Side-chain changes in a nanobody modeled against Drosophila Diedel

The target is Diedel, a small protein from Drosophila. The site comprises two helical stretches and their neighboring loops, where leucine and aromatic side chains lie among charged ones. The binder is a 115-residue nanobody.

Target sequence: MLFLSPLPQWLLLWLGLGTLLQQLRPTDGVCCPSRAIAFQLIDREDDCRLYDAKQSQNGICTMSICDDGTAVRGTYCGKGPCNIFGCNCENGCRKGNPLQIFQDYFGDYHIRQLHFV

Starting nanobody: QVQLVESGGALVQPGGSLRLSCAASGFDISIFGVRWYRQAPGKEREWVAGMSGSGSYASYEDSVKGRFTISRDDARNTVYLQMNSLKPEDTAVYYCNVLTARNYWGQGTQVTVSS

Backbone model:
């Protein structure tokens, strides 16, 4: 008949623990970081702060945005709260093509030289 | 289909108050900076106040500081200009502007301050 005995229970616990720990690795979570951008204003009388951006010493606007082209609220770009690493956010990440969406919002009328930094 | 509609302009006595509204339709203003301008008869349009998309930054032309307050209600898709201690020199057509790729403007609302 069959096996000499079932596998030792501590081996089964070890195998289950190993698979469980792999399921808990942070690299398996979905993270929602912000992205840093820079751009220039076309109109000299415009103001980076009206775009929720900071002005550098050379007149370049900088800010952090989410992938939906909008300014980050707080630290991370979840639709809802994230863990302390910015991962596993409630309802997922704010999504899109951030440079294209930001350019579509403000266009060549207001901004130029939009890029990631 | 996109519209900006200013309202709230009226004839008021010096020292009076008005609240202007700028209601947007056809697009969501919640991410865009907004500005108020005014144009008095025979003068060029001048900037009055601005507010960032987040609402965390507001700025004012020197002659209105402390008297005017810009605000926004993104749930109603509306921008406001509270005007207190009005003076005859505040007489103008007031326009709102939203900082988008299309640079949308409203039609204006008349404010007249006269005794």
């Amino acid at each position: 008949m069959l096996f000499l005995s079932p596998l030792p229970q501590w081996l089964l616990l070890w195998l289950g623990l190993g698979t469980l720990l792999q399921q808990l690795r942070p690299t398996d979570g979905v993270c929602c970081p912000s992205r840093a951008i820079a751009f220039q204003l076309i109109d000299r009388e415009d103001d980076c702060r009206l775009y929720d951006a900071k002005q550098s010493q050379n007149g370049i606007c900088t800010m952090s945005i989410c992938d939906d082209g909008t300014a980050v609220r707080g630290t991370y770009c979840g639709k809802g709260p994230c863990n302390i690493f910015g991962c596993n956010c409630e309802n997922g990440c704010r999504k899109g093509n951030p440079l294209q969406i930001f350019q579509d919002y403000f266009g060549d009328y207001h901004i130029r030289q939009l890029h990631f930094v | 289909q996109v519209q900006l509609v200013e309202s709230g302009g009226a004839l008021v006595q010096p020292g009076g108050s008005l609240r202007l509204s700028c209601a947007a339709s056809g697009f969501d203003i919640s991410i865009f900076g907004v500005r108020w301008y005014r144009q008095a008869p025979g003068k060029e349009r001048e900037w009055v106040a601005g507010m960032s998309g987040s609402g965390s930054y507001a700025s004012y032309e020197d002659s209105v500081k402390g008297r005017f307050t810009i605000s926004r209600d993104d749930a109603r898709n509306t921008v406001y200009l509270q005007m207190n201690s009005l003076k005859p020199e505040d007489t103008a057509v007031y326009y709102c502007n939203v900082l988008t790729a299309r640079n949308y403007w409203g039609q204006g609302t008349q404010v007249t301050v006269s005794s």

Numbering is sequential along each chain, rather than by an antibody scheme. All structures are computed, so every effect on binding is a prediction rather than a measurement. Changes are always in the binder, and each mutant is compared with the parent sequence, the best design up to that point.

The first mutant, Ile31→Tyr, replaces a CDR1 residue that rests against target Thr70 and Tyr105. The change is computed to be unfavorable. The tyrosine keeps Thr70 but leaves Tyr105 for target Arg73 and Arg94, suggesting that the ring fits this spot less well than isoleucine.

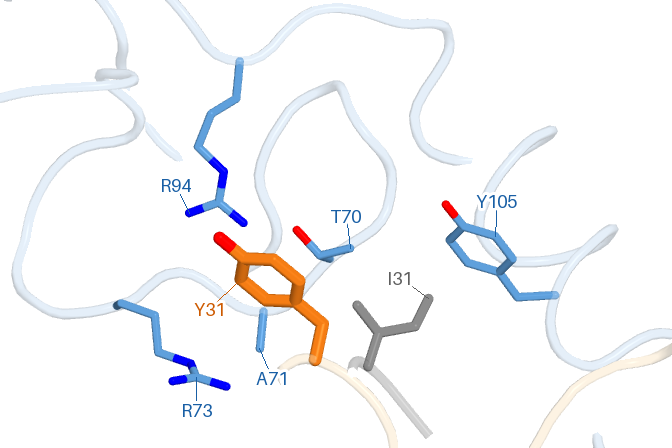
Ile31→Tyr near target Thr70, Arg73, Arg94 and Tyr105, with the old side chain gray, the new one orange and target residues blue. Throughout, dashed lines are the polar contacts of just the one model drawn; a bond that most other predictions lack is treated as absent in the text.

Arg35→Leu, Tyr57→Lys and Thr100→Asn are made together. Arg35 in CDR1 touches target Leu50, and the Thr100 backbone in CDR3 hydrogen-bonds to target His110. Tyr57 in CDR2 lies against target Asp47, Arg49 and Leu50, hydrogen-bonding to the first two. The combination is predicted to destabilize the complex greatly. No reliable pose emerges, and no single change can be blamed.

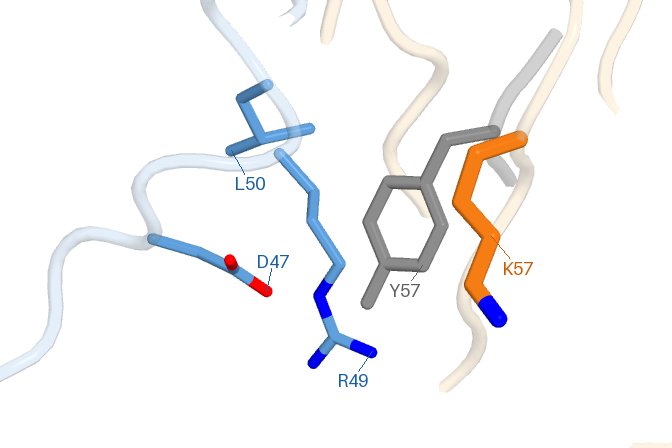
Tyr57→Lys, laid onto the parent's pose, beside target Asp47, Arg49 and Leu50.

Another mutant combines Phe32→Tyr, Tyr57→Phe and Ala101→Ile. Phe32 contacts target Tyr105 and Phe106, and Tyr57 hydrogen-bonds to target Asp47 and Arg49. Ala101 touches Phe106 and forms a backbone-to-backbone hydrogen bond with Tyr105. This set is computed to be unfavorable. Phe57 still packs but lacks the hydrogen-bonding hydroxyl, while Tyr32 and Ile101 both lose Phe106. Any of these losses could contribute.

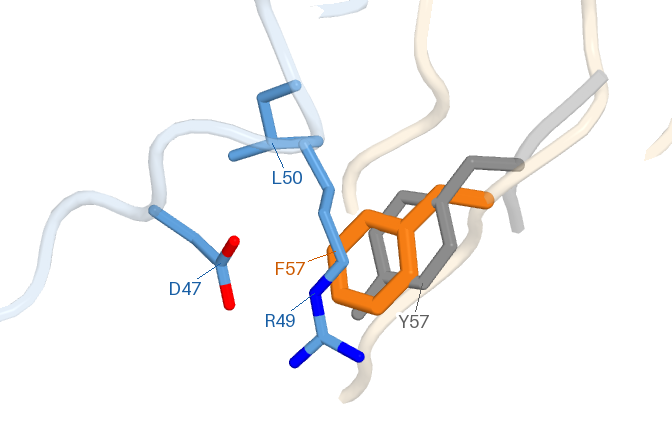
Tyr57→Phe with target Asp47, Arg49 and Leu50.

Gly33→Ile adds a side chain where CDR1 only grazes target Leu50. The change is predicted to destabilize the complex. Ile33 reaches target Leu50, Tyr51 and Phe106, but binder Phe32, Arg35 and Thr100 each lose contact with a partner. The added bulk probably displaces its neighbors.

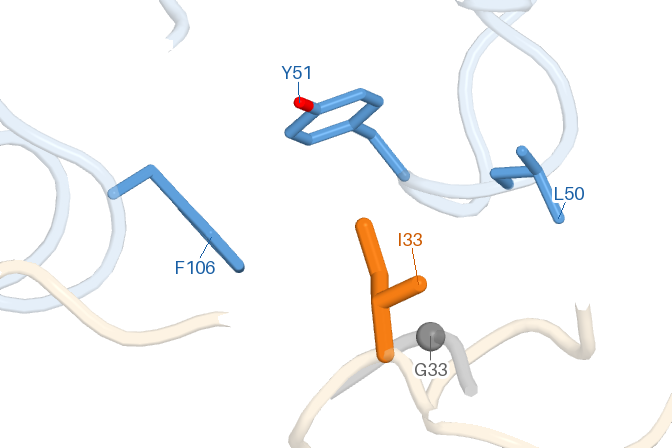
Gly33→Ile with target Leu50, Tyr51 and Phe106.

Gly50→Tyr, Ser52→Gln and Ser54→Ala all fall in CDR2. Gly50 brushes target Leu50, Ser52 packs against it, and both serines hydrogen-bond to target Asp52. The result is computed to be strongly unfavorable. The mutant has no dependable pose; crowding and the removal of hydroxyls are both plausible causes.

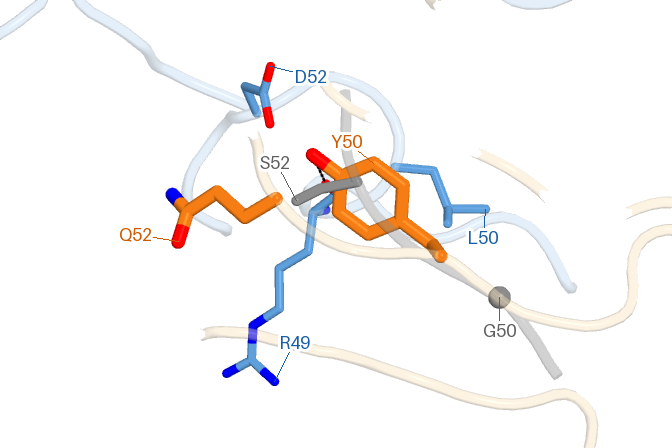
Gly50→Tyr and Ser52→Gln near target Arg49, Leu50 and Asp52.

Gly33→Trp is combined with Thr100→Gln and Ala101→Tyr. The glycine skims target Leu50, and the two CDR3 residues bond through their backbones to target His110 and Tyr105. A large destabilization of the complex is predicted. The binder shifts, with Trp33 lying against target Tyr51, Phe102, Tyr105 and Phe106, while Gln100 and Tyr101 make no lasting contact. The new packing apparently cannot replace the CDR3 anchorage.

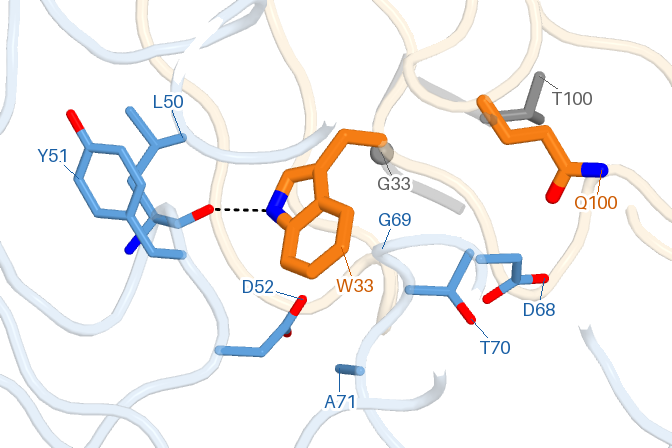
Gly33→Trp and Thr100→Gln, with the old binder laid onto the new pose, near target Leu50, Tyr51, Asp52 and Thr70.

Ile31→Asp puts a charge on the residue that touches target Thr70 and Tyr105. It is computed to be unfavorable. Asp31 forms a salt bridge with target Arg73 but gives up both original contacts. As with tyrosine, reaching the arginine seems a poor exchange for isoleucine's packing.

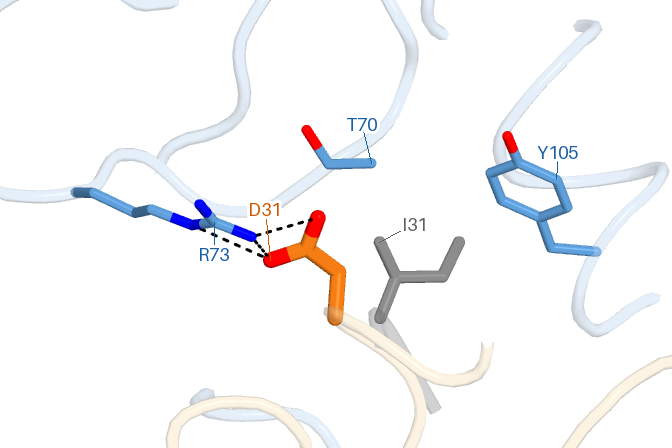
Ile31→Asp with target Thr70, Arg73 and Tyr105.

Ile31→Met, Gly50→Thr and Tyr57→Asp alter, respectively, the contact with target Thr70 and Tyr105, a glancing approach to target Leu50, and the ring against target Asp47, Arg49 and Leu50. Together they are predicted to destabilize the complex severely. Without a trustworthy pose, contacts cannot explain the result.

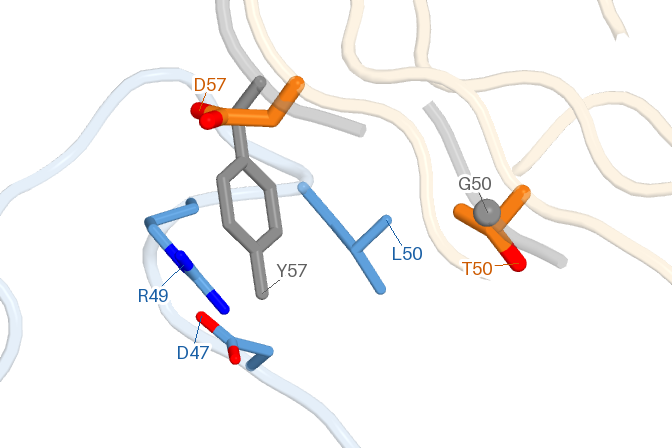
Tyr57→Asp and Gly50→Thr near target Asp47, Arg49 and Leu50.

Tyr57→Gly removes the side chain that spans target Asp47, Arg49 and Leu50. This is computed to be unfavorable. Glycine scarcely reaches Arg49 and Leu50, and binder Ala101 loses target Phe106. The tyrosine's packing and hydrogen bonds therefore appear useful, although the binder still docks without them.

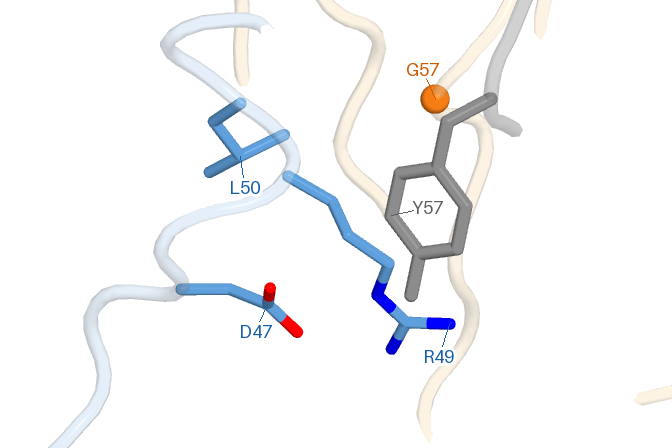
Tyr57→Gly with target Asp47, Arg49 and Leu50.

Leu99→Ile and Thr100→Lys are adjacent in CDR3, where Leu99 touches target Leu50 and the Thr100 backbone bonds to target His110. The pair is predicted to stabilize the complex and enters the parent sequence. Ile99 contacts target Leu50, Tyr51, Phe106 and His110, while Lys100 retains the backbone bond. Broader nonpolar packing is a likely reason, though neither change is tested alone.

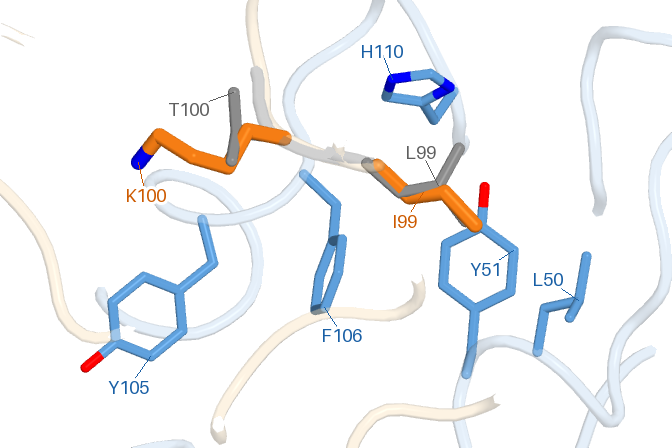
Leu99→Ile and Thr100→Lys with target Leu50, Tyr51, Tyr105, Phe106 and His110.

Ser30→Ile and Arg35→Lys are made in this new parent, where the Ser30 backbone bonds to target Arg73 and Arg35 forms a salt bridge with target Asp46. The mutant is computed to be highly unfavorable. Both interactions disappear, as do CDR3 contacts with target Phe106 and Tyr109. Lysine may lack the reach and hydrogen-bonding geometry of arginine, but Ile30 could also be responsible.

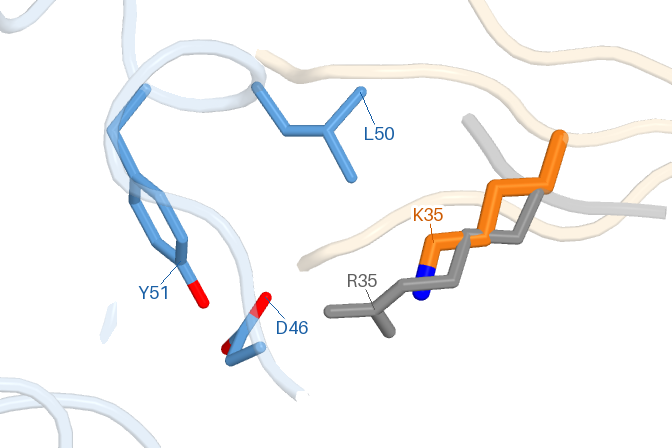
Arg35→Lys with target Asp46, Leu50 and Tyr51.

Ile31→Phe, Ser54→Asp and Ile99→Trp involve all three loops. Ile31 touches target Thr70 and Tyr105, Ser54 bonds to target Asp52, and Ile99 packs among target Leu50, Tyr51, Phe106 and His110. The changes are predicted to destabilize the complex greatly. The pose moves, Phe31 loses Tyr105, and CDR3 loses His110. Binder Asp54 sits close to target Asp52, so repulsion may compound the added bulk.

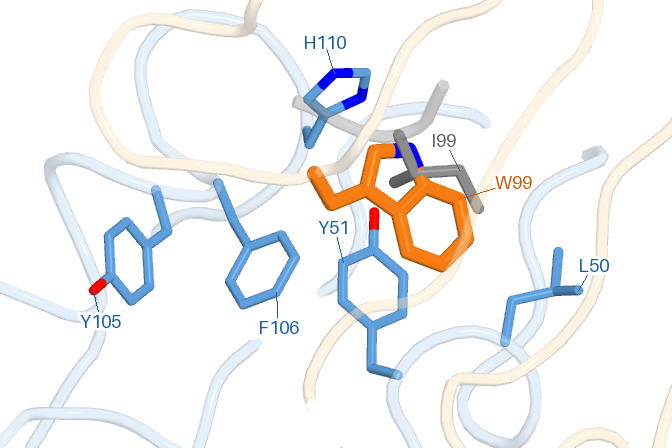
Ile99→Trp with target Leu50, Tyr51, Tyr105, Phe106 and His110.

Tyr57→Arg replaces the ring that packs against target Asp47, Arg49 and Leu50. This single change is computed to be strongly unfavorable. No credible pose is found. A positive charge beside Arg49 may add to the cost of losing the ring, consistent with the earlier mutant containing Lys57.

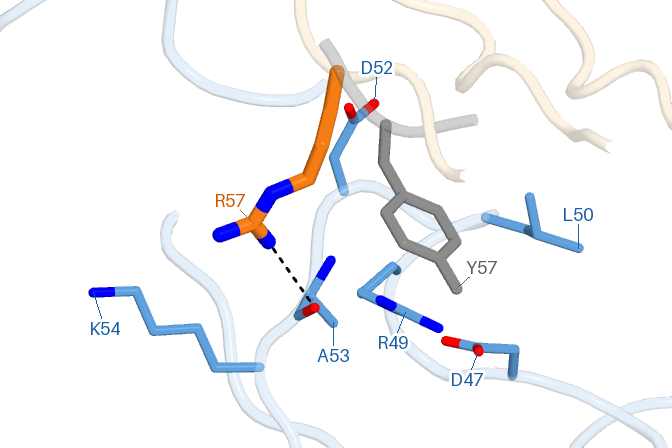
Tyr57→Arg near target Asp47, Arg49, Leu50 and Asp52.

Gly50→Asp adds a short acidic side chain at a CDR2 position that hardly meets target Leu50. It is predicted to stabilize the complex and is carried forward. Binder Asp50 now packs against that leucine, although Tyr57 loses its bond to target Asp47, Ile99 leaves target Phe106, and Asn103 loses its bond to target Tyr109. Filling a gap may help, but the contacts do not fully explain the gain.

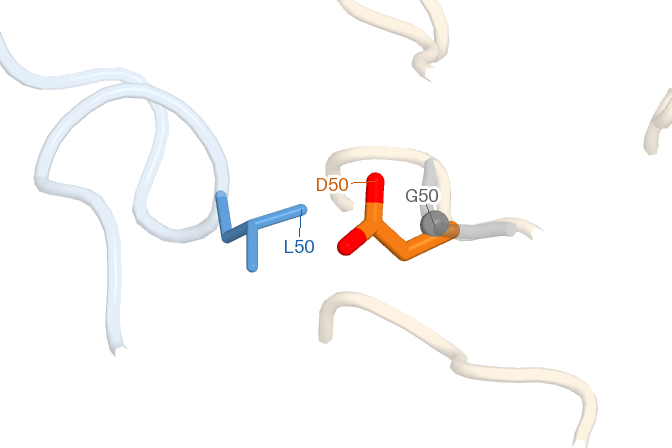
Gly50→Asp beside target Leu50.

Ser54→Asn alters a residue that bonds to target Asp52 through backbone and side chain. The change is computed to be about neutral and is not retained. Asn54 keeps both bonds and adds packing, while binder Gly53 gains a bond to Asp52 and binder Ser52 loses one. These differences may simply cancel.

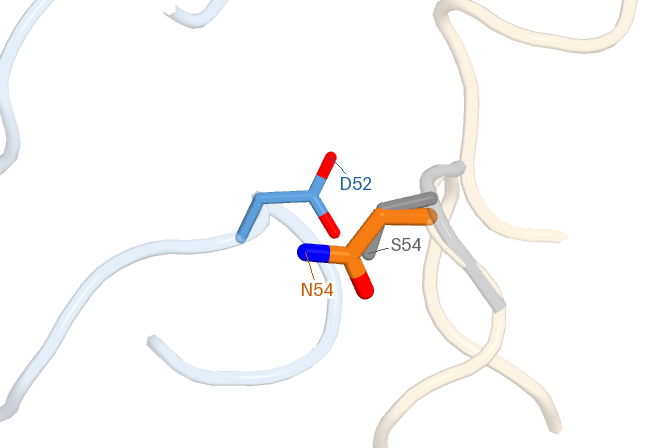
Ser54→Asn beside target Asp52.

Gly53→Ala, Ser54→Asn and Arg102→Asp are then combined. Gly53 lightly touches target Leu50 and Asp52, Ser54 bonds to Asp52, and Arg102 in CDR3 has no persistent partner. The mutant is predicted to stabilize the complex and becomes the parent sequence. The Ala53 backbone bonds to the Leu50 backbone and to Asp52, Asn54 bonds to and packs against Asp52, and Asp102 stays clear of the target. Since Asn54 alone is neutral, alanine may help by steadying the loop, though an indirect effect of Asp102 remains possible.

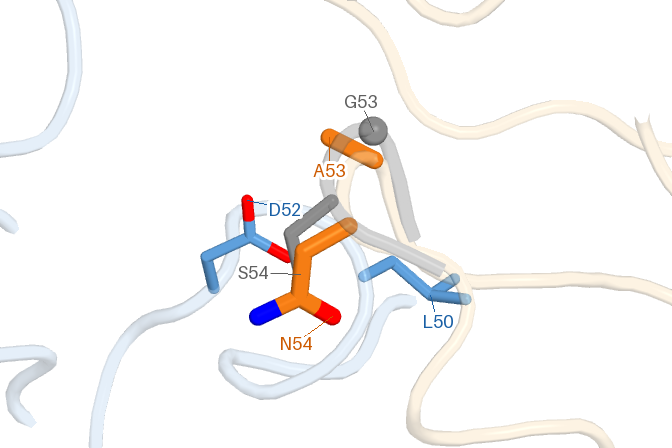
Ser54→Asn and Gly53→Ala with target Leu50 and Asp52.

Ser52→Asp, Ala53→Glu and Asn54→Ser revisit this loop, where Ser52 packs against target Leu50, Ala53 bonds to its backbone, and Ala53 and Asn54 hold target Asp52. The set is computed to be very unfavorable. It yields no reliable pose. Serine is already tolerated at position 54, so the new acids, probably repelled by target Asp52, are the likelier cause.

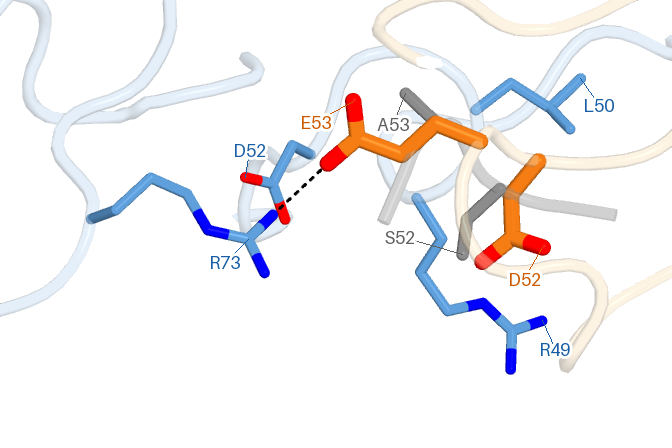
Ala53→Glu and Ser52→Asp near target Arg49, Leu50, Asp52 and Arg73.

The best design carries Gly50→Asp, Gly53→Ala, Ser54→Asn, Leu99→Ile, Thr100→Lys and Arg102→Asp. It is computed to be far more favorable than the starting nanobody, with a confidently modeled interface.

Final nanobody: QVQLVESGGALVQPGGSLRLSCAASGFDISIFGVRWYRQAPGKEREWVADMSANGSYASYEDSVKGRFTISRDDARNTVYLQMNSLKPEDTAVYYCNVIKADNYWGQGTQVTVSS

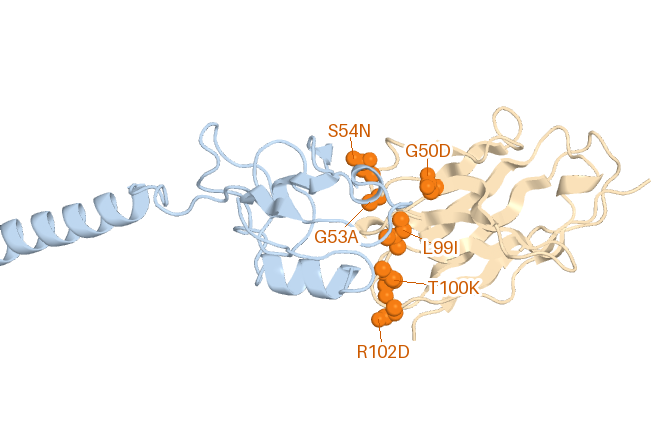
The final complex, with the target pale blue, the binder pale orange and side chains that differ from the start as orange spheres.

The predictions favor a binder that surrounds target Leu50, using Asp50, Ser52, Tyr57 and Ile99, and offers target Asp52 neutral hydrogen-bond donors from the Ala53 backbone and from asparagine or serine at position 54. Tyrosine at 57 suits target Asp47 and Arg49, and arginine at 35 pairs with target Asp46. Target Tyr105 and Phe106 are best met by the nonpolar Ile31, Phe32 and Ala101, with the backbones of binder residues 100 and 101 bonding to target His110 and Tyr105.

The models disfavor bulk at binder position 33, tyrosine or aspartate at 31, and loss of the ring at 57, particularly to arginine. Less certainly, because the evidence comes from combined changes, they disfavor acids at 52 to 54 and large side chains at 99 and 101. Throughout, new contacts tend not to help when they displace those already holding the loops in place.